Designing a helical minibinder for a Penicillium RlpA-like protein

This site asks a binder to cover a helix rich in methionine, leucine and phenylalanine while also accommodating the charged and hydroxyl groups near its start. The target is an RlpA-like double-psi beta-barrel domain-containing protein from Penicillium, and the binder has 88 residues in three helices. All structures and binding effects here are computed rather than measured, so they may be mistaken.

Target sequence: MISSAIFENKAIAMMAFLFVGLAVGTPMNPHGNITSQDDDQASHGNNTHNPTAGQAFGGDLTWYETGLGACGWFNNGGDHICAVSHIVFDRANVDGNPNHNPLCGRLIHIQRGDRGIDVTLVDRCEGCGEFDVDVSRGVFEQLGNLDEGRVHTDWWWI

Starting binder: SQYYLNILDEYRNILSNMEDYVKNSKKLSEANKKFFLALLDFVFELVSDLEEIIRASQDTEEDLKQHEKDAKMLHQVMKMLWQKIKSQ

Predicted structure:
Amino acid sequence: MISSAIFENKAIAMMAFLFVGLAVGTPMNPHGNITSQDDDQASHGNNTHNPTAGQAFGGDLTWYETGLGACGWFNNGGDHICAVSHIVFDRANVDGNPNHNPLCGRLIHIQRGDRGIDVTLVDRCEGCGEFDVDVSRGVFEQLGNLDEGRVHTDWWWI
Amino acid sequence: SQYYLNILDEYRNILSNMEDYVKNSKKLSEANKKFFLALLDFVFELVSDLEEIIRASQDTEEDLKQHEKDAKMLHQVMKMLWQKIKSQ
Repeated sequence: MISSAIFENKAIAMMAFLFVGLAVGTPMNPHGNITSQDDDQASHGNNTHNPTAGQAFGGDLTWYETGLGACGWFNNGGDHICAVSHIVFDRANVDGNPNHNPLCGRLIHIQRGDRGIDVTLVDRCEGCGEFDVDVSRGVFEQLGNLDEGRVHTDWWWI
Repeated sequence: SQYYLNILDEYRNILSNMEDYVKNSKKLSEANKKFFLALLDFVFELVSDLEEIIRASQDTEEDLKQHEKDAKMLHQVMKMLWQKIKSQ
């Protein structure tokens, strides 16, 4: 039987041990997500920047404050992660536990003009349209300025 | 408490994937494989310890706050370990 204090001391000791090694950050698991709007019909396989990509989707990109996501992982704003719409996420649910969604951990590529980034799906966006994508602050900053708030992107499954 | 128990099940899945990566790596030396597998075993033990704590709790508001804190710490340990493995 172990107390929370003993658990925390072990975890802190491990973090201190790993920190001395100077890890430079990738997320602990690949995280990543999808979006659409009224005029997303043109995104179906005709406007991709990658000629080998499957179906491309078009929608709005927004950013959100990260934390515990629907896939059951904690993430911060520097992680390369996303949330997809509840429409896309819930369609793939296999049971009542969102952590078991087979989309969890999948990669998408998000493209805006000449800028692109690969992200891991970790969360569900209740307020998104079907092909809208909600991302960490760090991801949004690579595709635009945070004060833009909402921008149009193309994205596809990797 | 079932919410956090589900999170720990996903942490075990993530750790299993890290374990498979290490075991199958063509980049890591045999010494590094043994080292990282030992670290992964320690983190698997942390998951089991936290599961025991959560199952013994009463799901009070204070307990749930403590579970969130502990799950975040465990997540950070796993993130740092993975970063270390990938840096090799």

Initially, binder helices 2 and 3 make most of the contacts. Binder L46, L50, I53 and L74 surround target F7, while L39, F42, V77, M80 and L81 cover the stretch from target M14 to F19. Binder D49 and K69 form salt bridges with target K10 and E8, respectively. Every substitution is in the binder, and each mutant is compared with the working design, the best one so far.

1. L39->F/E68->V/K72->I is expected to bind about as well as the start and is not kept. In helix 2, F39 retains leucine's contacts with target M14 and F17 and also reaches L18. In helix 3, position 68 stays off the interface and I72 only grazes target P98. The added contact brings no clear net benefit.

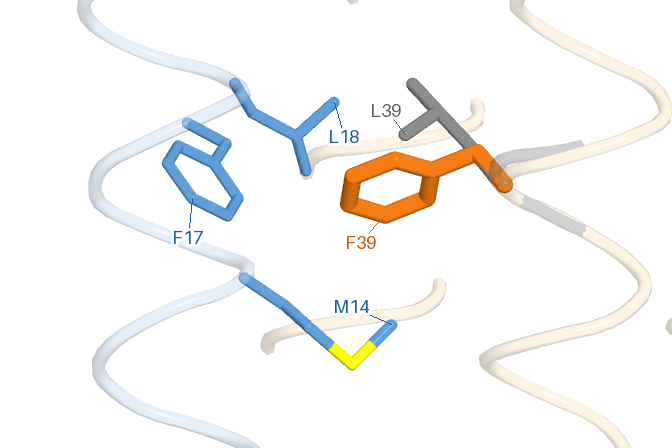
L39->F beside target M14, F17 and L18, with the old side chain gray, the new one orange and target residues blue. The close-ups each come from a single predicted structure, whose polar contacts are dashed; the text counts only contacts that most of the models share.

2. L46->I/H75->W/K79->N is expected to be a weaker binder. Beforehand, L46 lies against target F7, K10 and A11, H75 against target F74, and K79 just reaches target N76. The mutant cannot be placed reliably. A beta-branched isoleucine may suit helix 2 poorly, but the bulky tryptophan could equally be responsible.

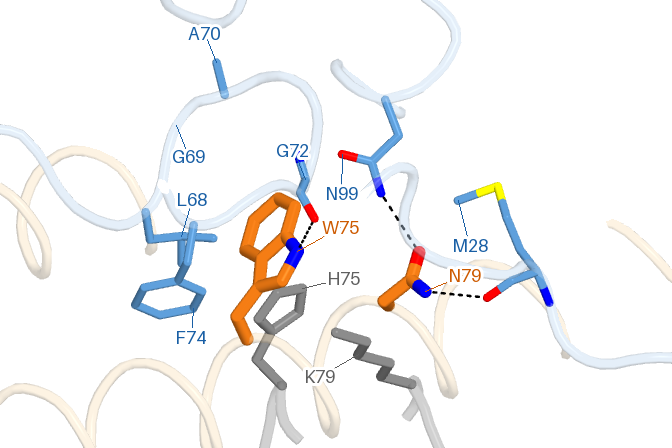
H75->W/K79->N with target residues including L68, F74 and N99.

3. D70->E is expected to give a stronger binder and is carried forward. Both acids at this helix 3 position hydrogen-bond to target S4 and rest against F7 and E8, close to the latter's negative charge. The unchanged contacts don't explain the gain, though the extra methylene may let the shifted binder make them with less strain.

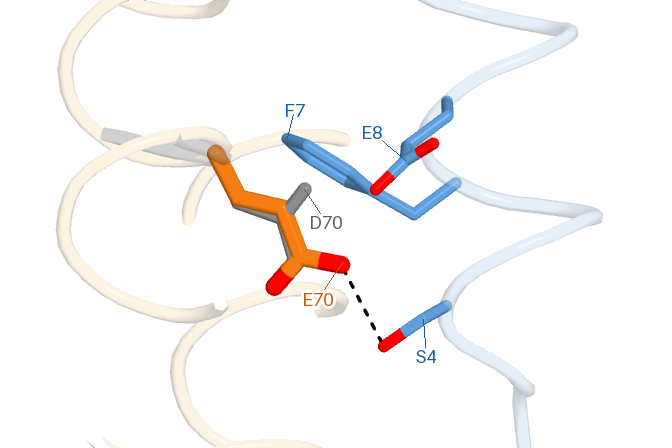
D70->E next to target S4, F7 and E8.

4. With L50->Y/I53->V/Q83->M, a much weaker binder is expected. In the working design, L50 and I53 both touch target F7, I53 also meets target I2 and S3, and Q83 has no regular partner. No dependable complex emerges. Crowding by tyrosine or lost reach with valine could disturb the fit around F7.

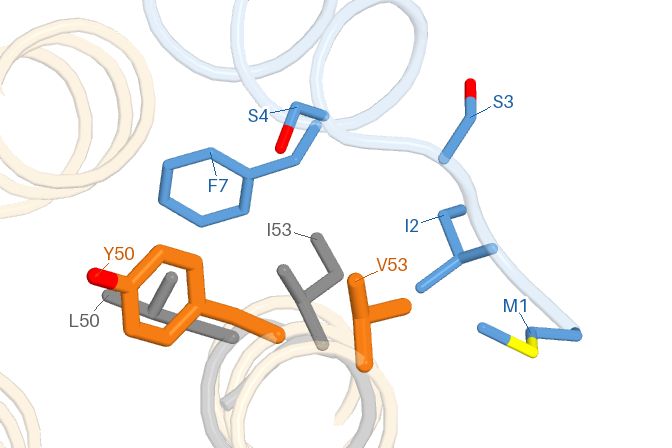
L50->Y/I53->V, overlaid on the earlier pose, near target I2, S3 and F7.

5. N13->T/I14->L/Q83->S leaves expected binding about level, so the working design stands. Helix 1 changes partners: position 13 moves from brushing target N97 and N99 to touching G54, and position 14 trades target L68, G72 and F74 for G54 and I158. S83 skims target L22 and I34. Neither arrangement seems preferred.

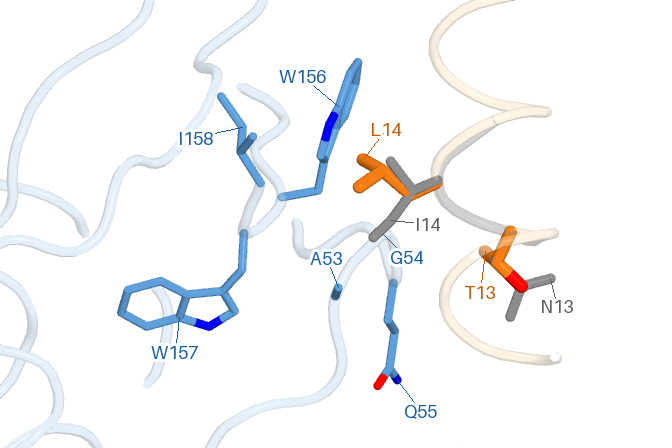
N13->T/I14->L with target G54, W156, W157 and I158.

6. F35->A/D49->V/E70->L is expected to be a far weaker binder. It removes the ring lying on target F17, the acid paired with target K10 and the hydrogen-bond partner of target S4. Any of these losses could matter, and there is no trustworthy pose to inspect.

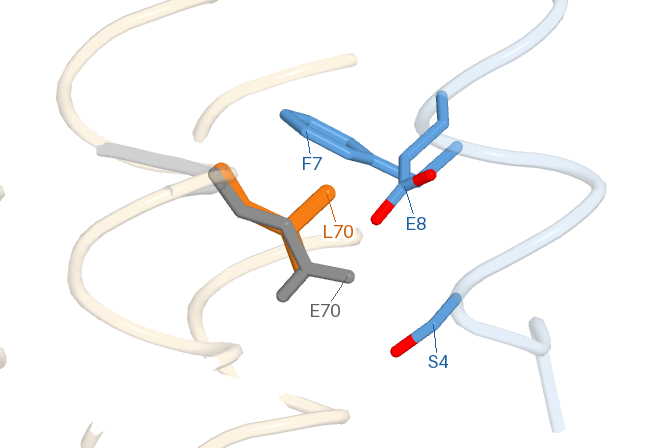
E70->L, overlaid on the earlier pose, beside target S4, F7 and E8.

7. For E10->Y/Y11->F/W82->M, the expectation is a much weaker binder. None of the original residues, in helices 1 and 3, consistently touches the target at this stage, and the mutant has no reliable placement. Contacts leave this result unexplained.

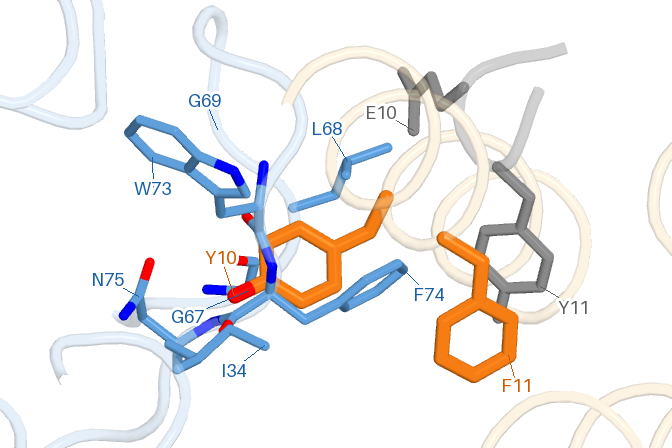
E10->Y/Y11->F, overlaid on the earlier pose, with target L68, W73 and F74.

8. L74->N/Q76->N/K84->N is expected to bind far more weakly. Along helix 3, L74 meets target F7, Q76 meets target M15, and K84 lies against target L18 and G21, hydrogen-bonding to the L18 backbone. The mutant's pose is uncertain. Putting a polar group beside F7 may be costly, as may adding several asparagines to one helix.

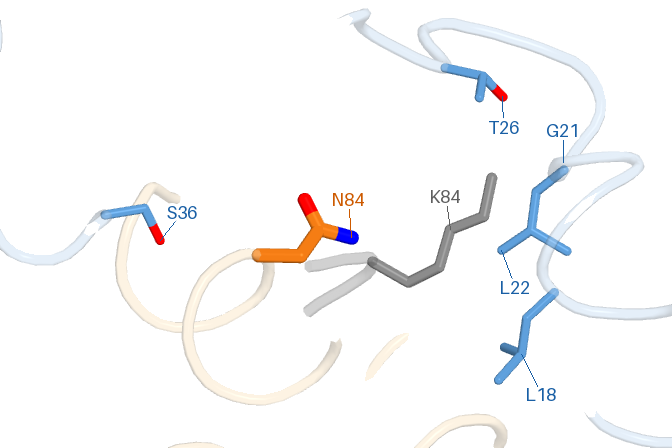
K84->N, overlaid on the earlier pose, near target L18, G21 and L22.

9. E10->L alone is expected to make a much weaker binder. E10 has no persistent target contact in the working design, and the mutant yields no credible pose, so the cause is not visible. Perhaps replacing a charge with a greasy side chain on helix 1 encourages competing orientations, which would also fit mutant 7.

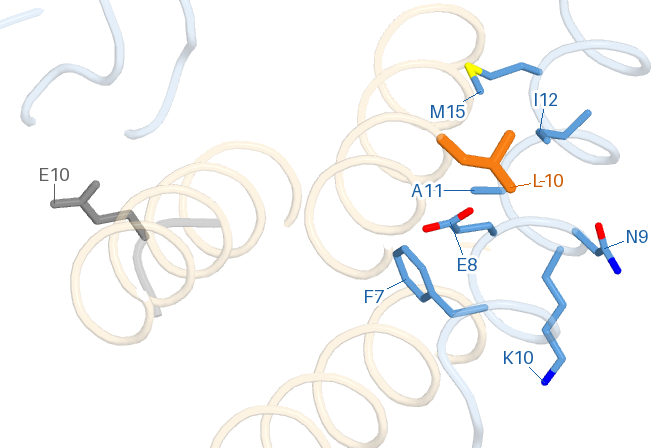
E10->L, overlaid on the earlier pose, with target F7, E8, A11 and M15.

10. From L50->F/E70->R/K84->Y, a weaker binder is expected. F50 still touches target F7, and R70 keeps the hydrogen bond to target S4 but leaves E8. Y84 gives up the target L18 backbone bond and rests on G21 and L22. Binder Q66 and L74 also lose their contacts with target E8 and F7. Removing the like-charge pairing at position 70 does not pay off in this combination.

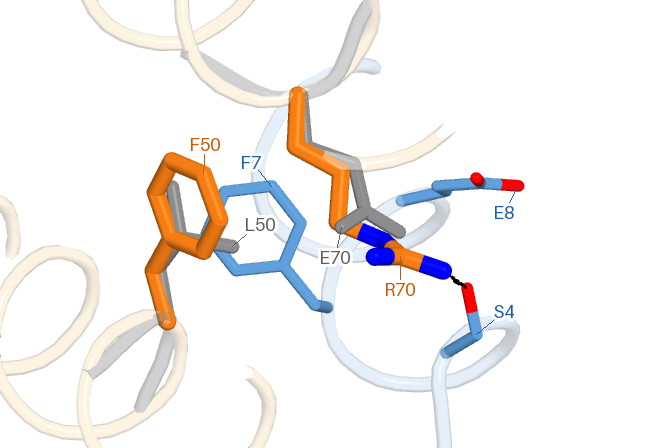
L50->F/E70->R around target S4, F7 and E8.

11. D20->N/N32->Q/K84->R is expected to be a much stronger binder and becomes the working design. R84 hydrogen-bonds to the backbone of target G21 instead of L18 and lies against G21 and L22. Arginine may suit the carbonyls near that helix's end. N20 now grazes target A53 and G54, while position 32 stays clear. As the pose shifts, binder N17 meets target G54 and binder H75 bonds to the target I158 backbone. No one substitution can take the credit.

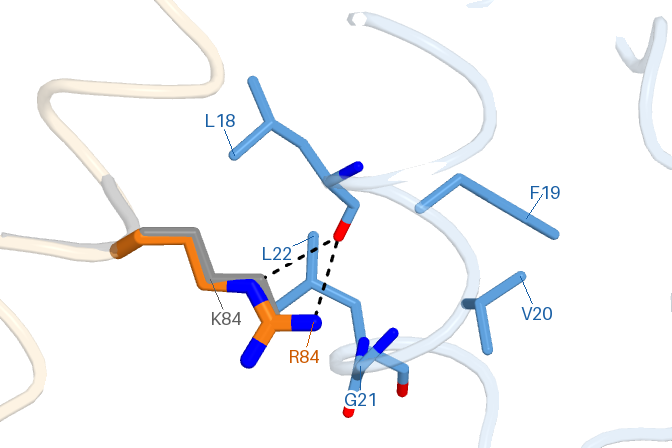
K84->R alongside target L18, G21 and L22.

12. S16->K makes little difference to expected binding and is dropped. Serine in helix 1 touches target A53, whereas lysine finds no lasting partner. Binder Y21 gains target W156, possibly offsetting the loss of binder R84's hydrogen bond and binder L39's contact with target M14.

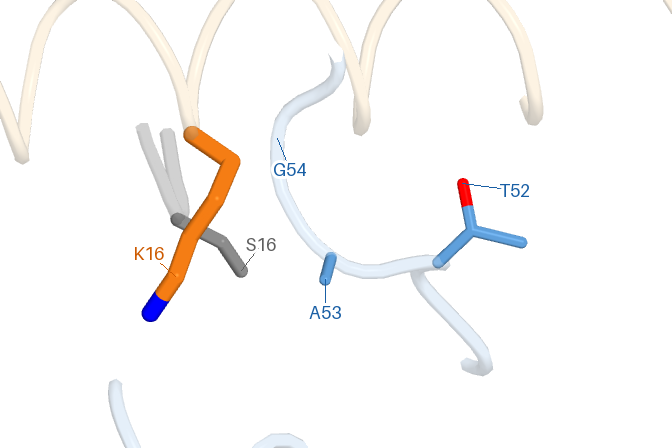
S16->K near target T52, A53 and G54.

13. With K27->R/I53->T/R84->N, a stronger binder is expected, and all three substitutions are kept. Where I53 lay against target I2, S3 and F7, T53 hydrogen-bonds to the I2 backbone and touches S4, plausibly a good use of its hydroxyl. N84 bonds to the backbone of target L18 instead of G21 and contacts L18 and L22. Loop residue 27 loses a glancing contact with target D114. Individual contributions are unresolved, but N84 is evidently tolerated here, despite its presence in mutant 8.

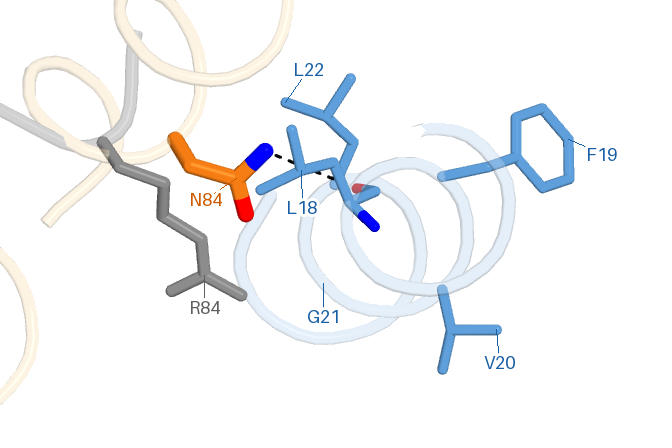
R84->N alongside target L18, G21 and L22.

14. I14->F/N17->M/Q83->V is expected to be a far weaker binder. By now I14 sits against target W157 and I158, N17 against target W156, and Q83 touches target L22 while hydrogen-bonding to D118. Valine's side chain cannot make that bond, and the larger helix 1 residues may not fit, though without a reliable pose both ideas are guesses.

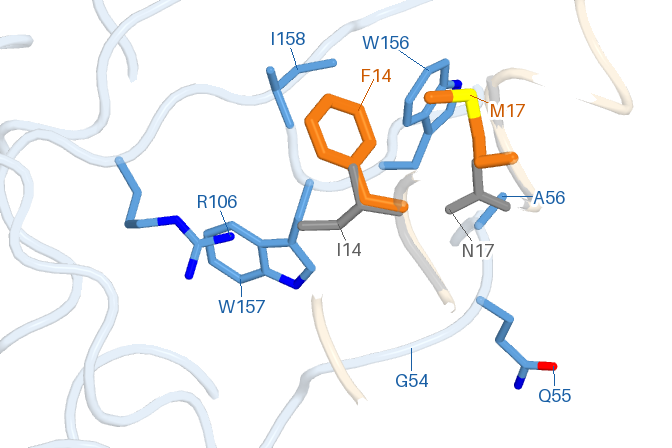
I14->F/N17->M, overlaid on the earlier pose, by target W156, W157 and I158.

15. For E10->I/F42->M/M73->F, much weaker binding is expected. E10 now has a hydrogen bond to target N50 and a salt bridge with R106, whereas isoleucine retains only the contact with target A53. F42 covers target K10 and M14, but M42 scarcely reaches M14. Position 73 keeps target I12 and trades E8 for A11 and M15. Binder T53 also loses its backbone bond. The lost polar pairings and aromatic cover probably outweigh the new packing.

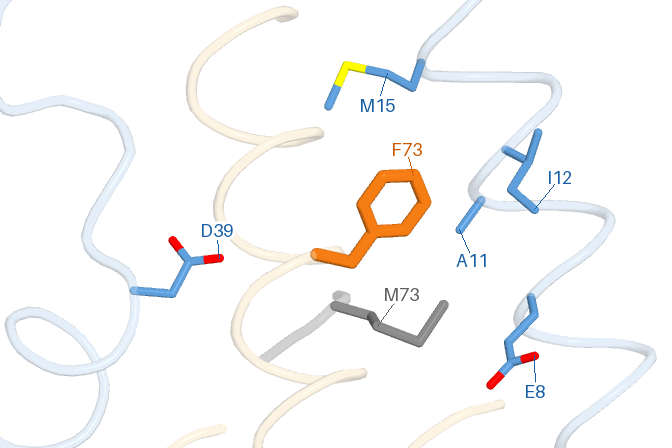
M73->F among target E8, A11, I12 and M15.

The best design overall is mutant 13, which carries D20->N/K27->R/N32->Q/I53->T/D70->E/K84->N and is expected to be a much stronger binder than the start, with a confidently modelled interface.

Final binder: SQYYLNILDEYRNILSNMENYVKNSKRLSEAQKKFFLALLDFVFELVSDLEETIRASQDTEEDLKQHEKEAKMLHQVMKMLWQNIKSQ

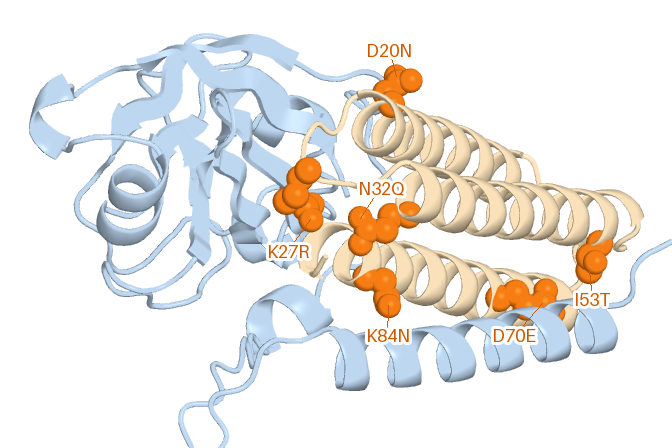
The whole final complex, with the target pale blue, the binder pale orange and side chains that differ from the start as orange spheres.

The predictions favor a hydrophobic face along the target helix: binder L46, L50 and L74 around target F7, and binder F35, L39, F42, V77, M80 and L81 over target M14 to F19. At its edges they favor polar partners, with binder D49 facing target K10, binder Q66 and K69 facing target E8, and side chains at 53 and 84 that can hydrogen-bond to the target backbone. Glutamate over aspartate at 70 is the only gain traced to a single substitution.

Beyond that helix, the favored design sets binder I14, N17 and Y21 against target W156 to I158, binder W82, Q83 and K86 around target D118, and binder E10 against target N50 and R106. The predictions argue against a hydrophobic residue at binder position 10. More tentatively, since these changes came in groups, they disfavor aromatics at 50, a polar residue at 74, and removing the acids at 49 and 70.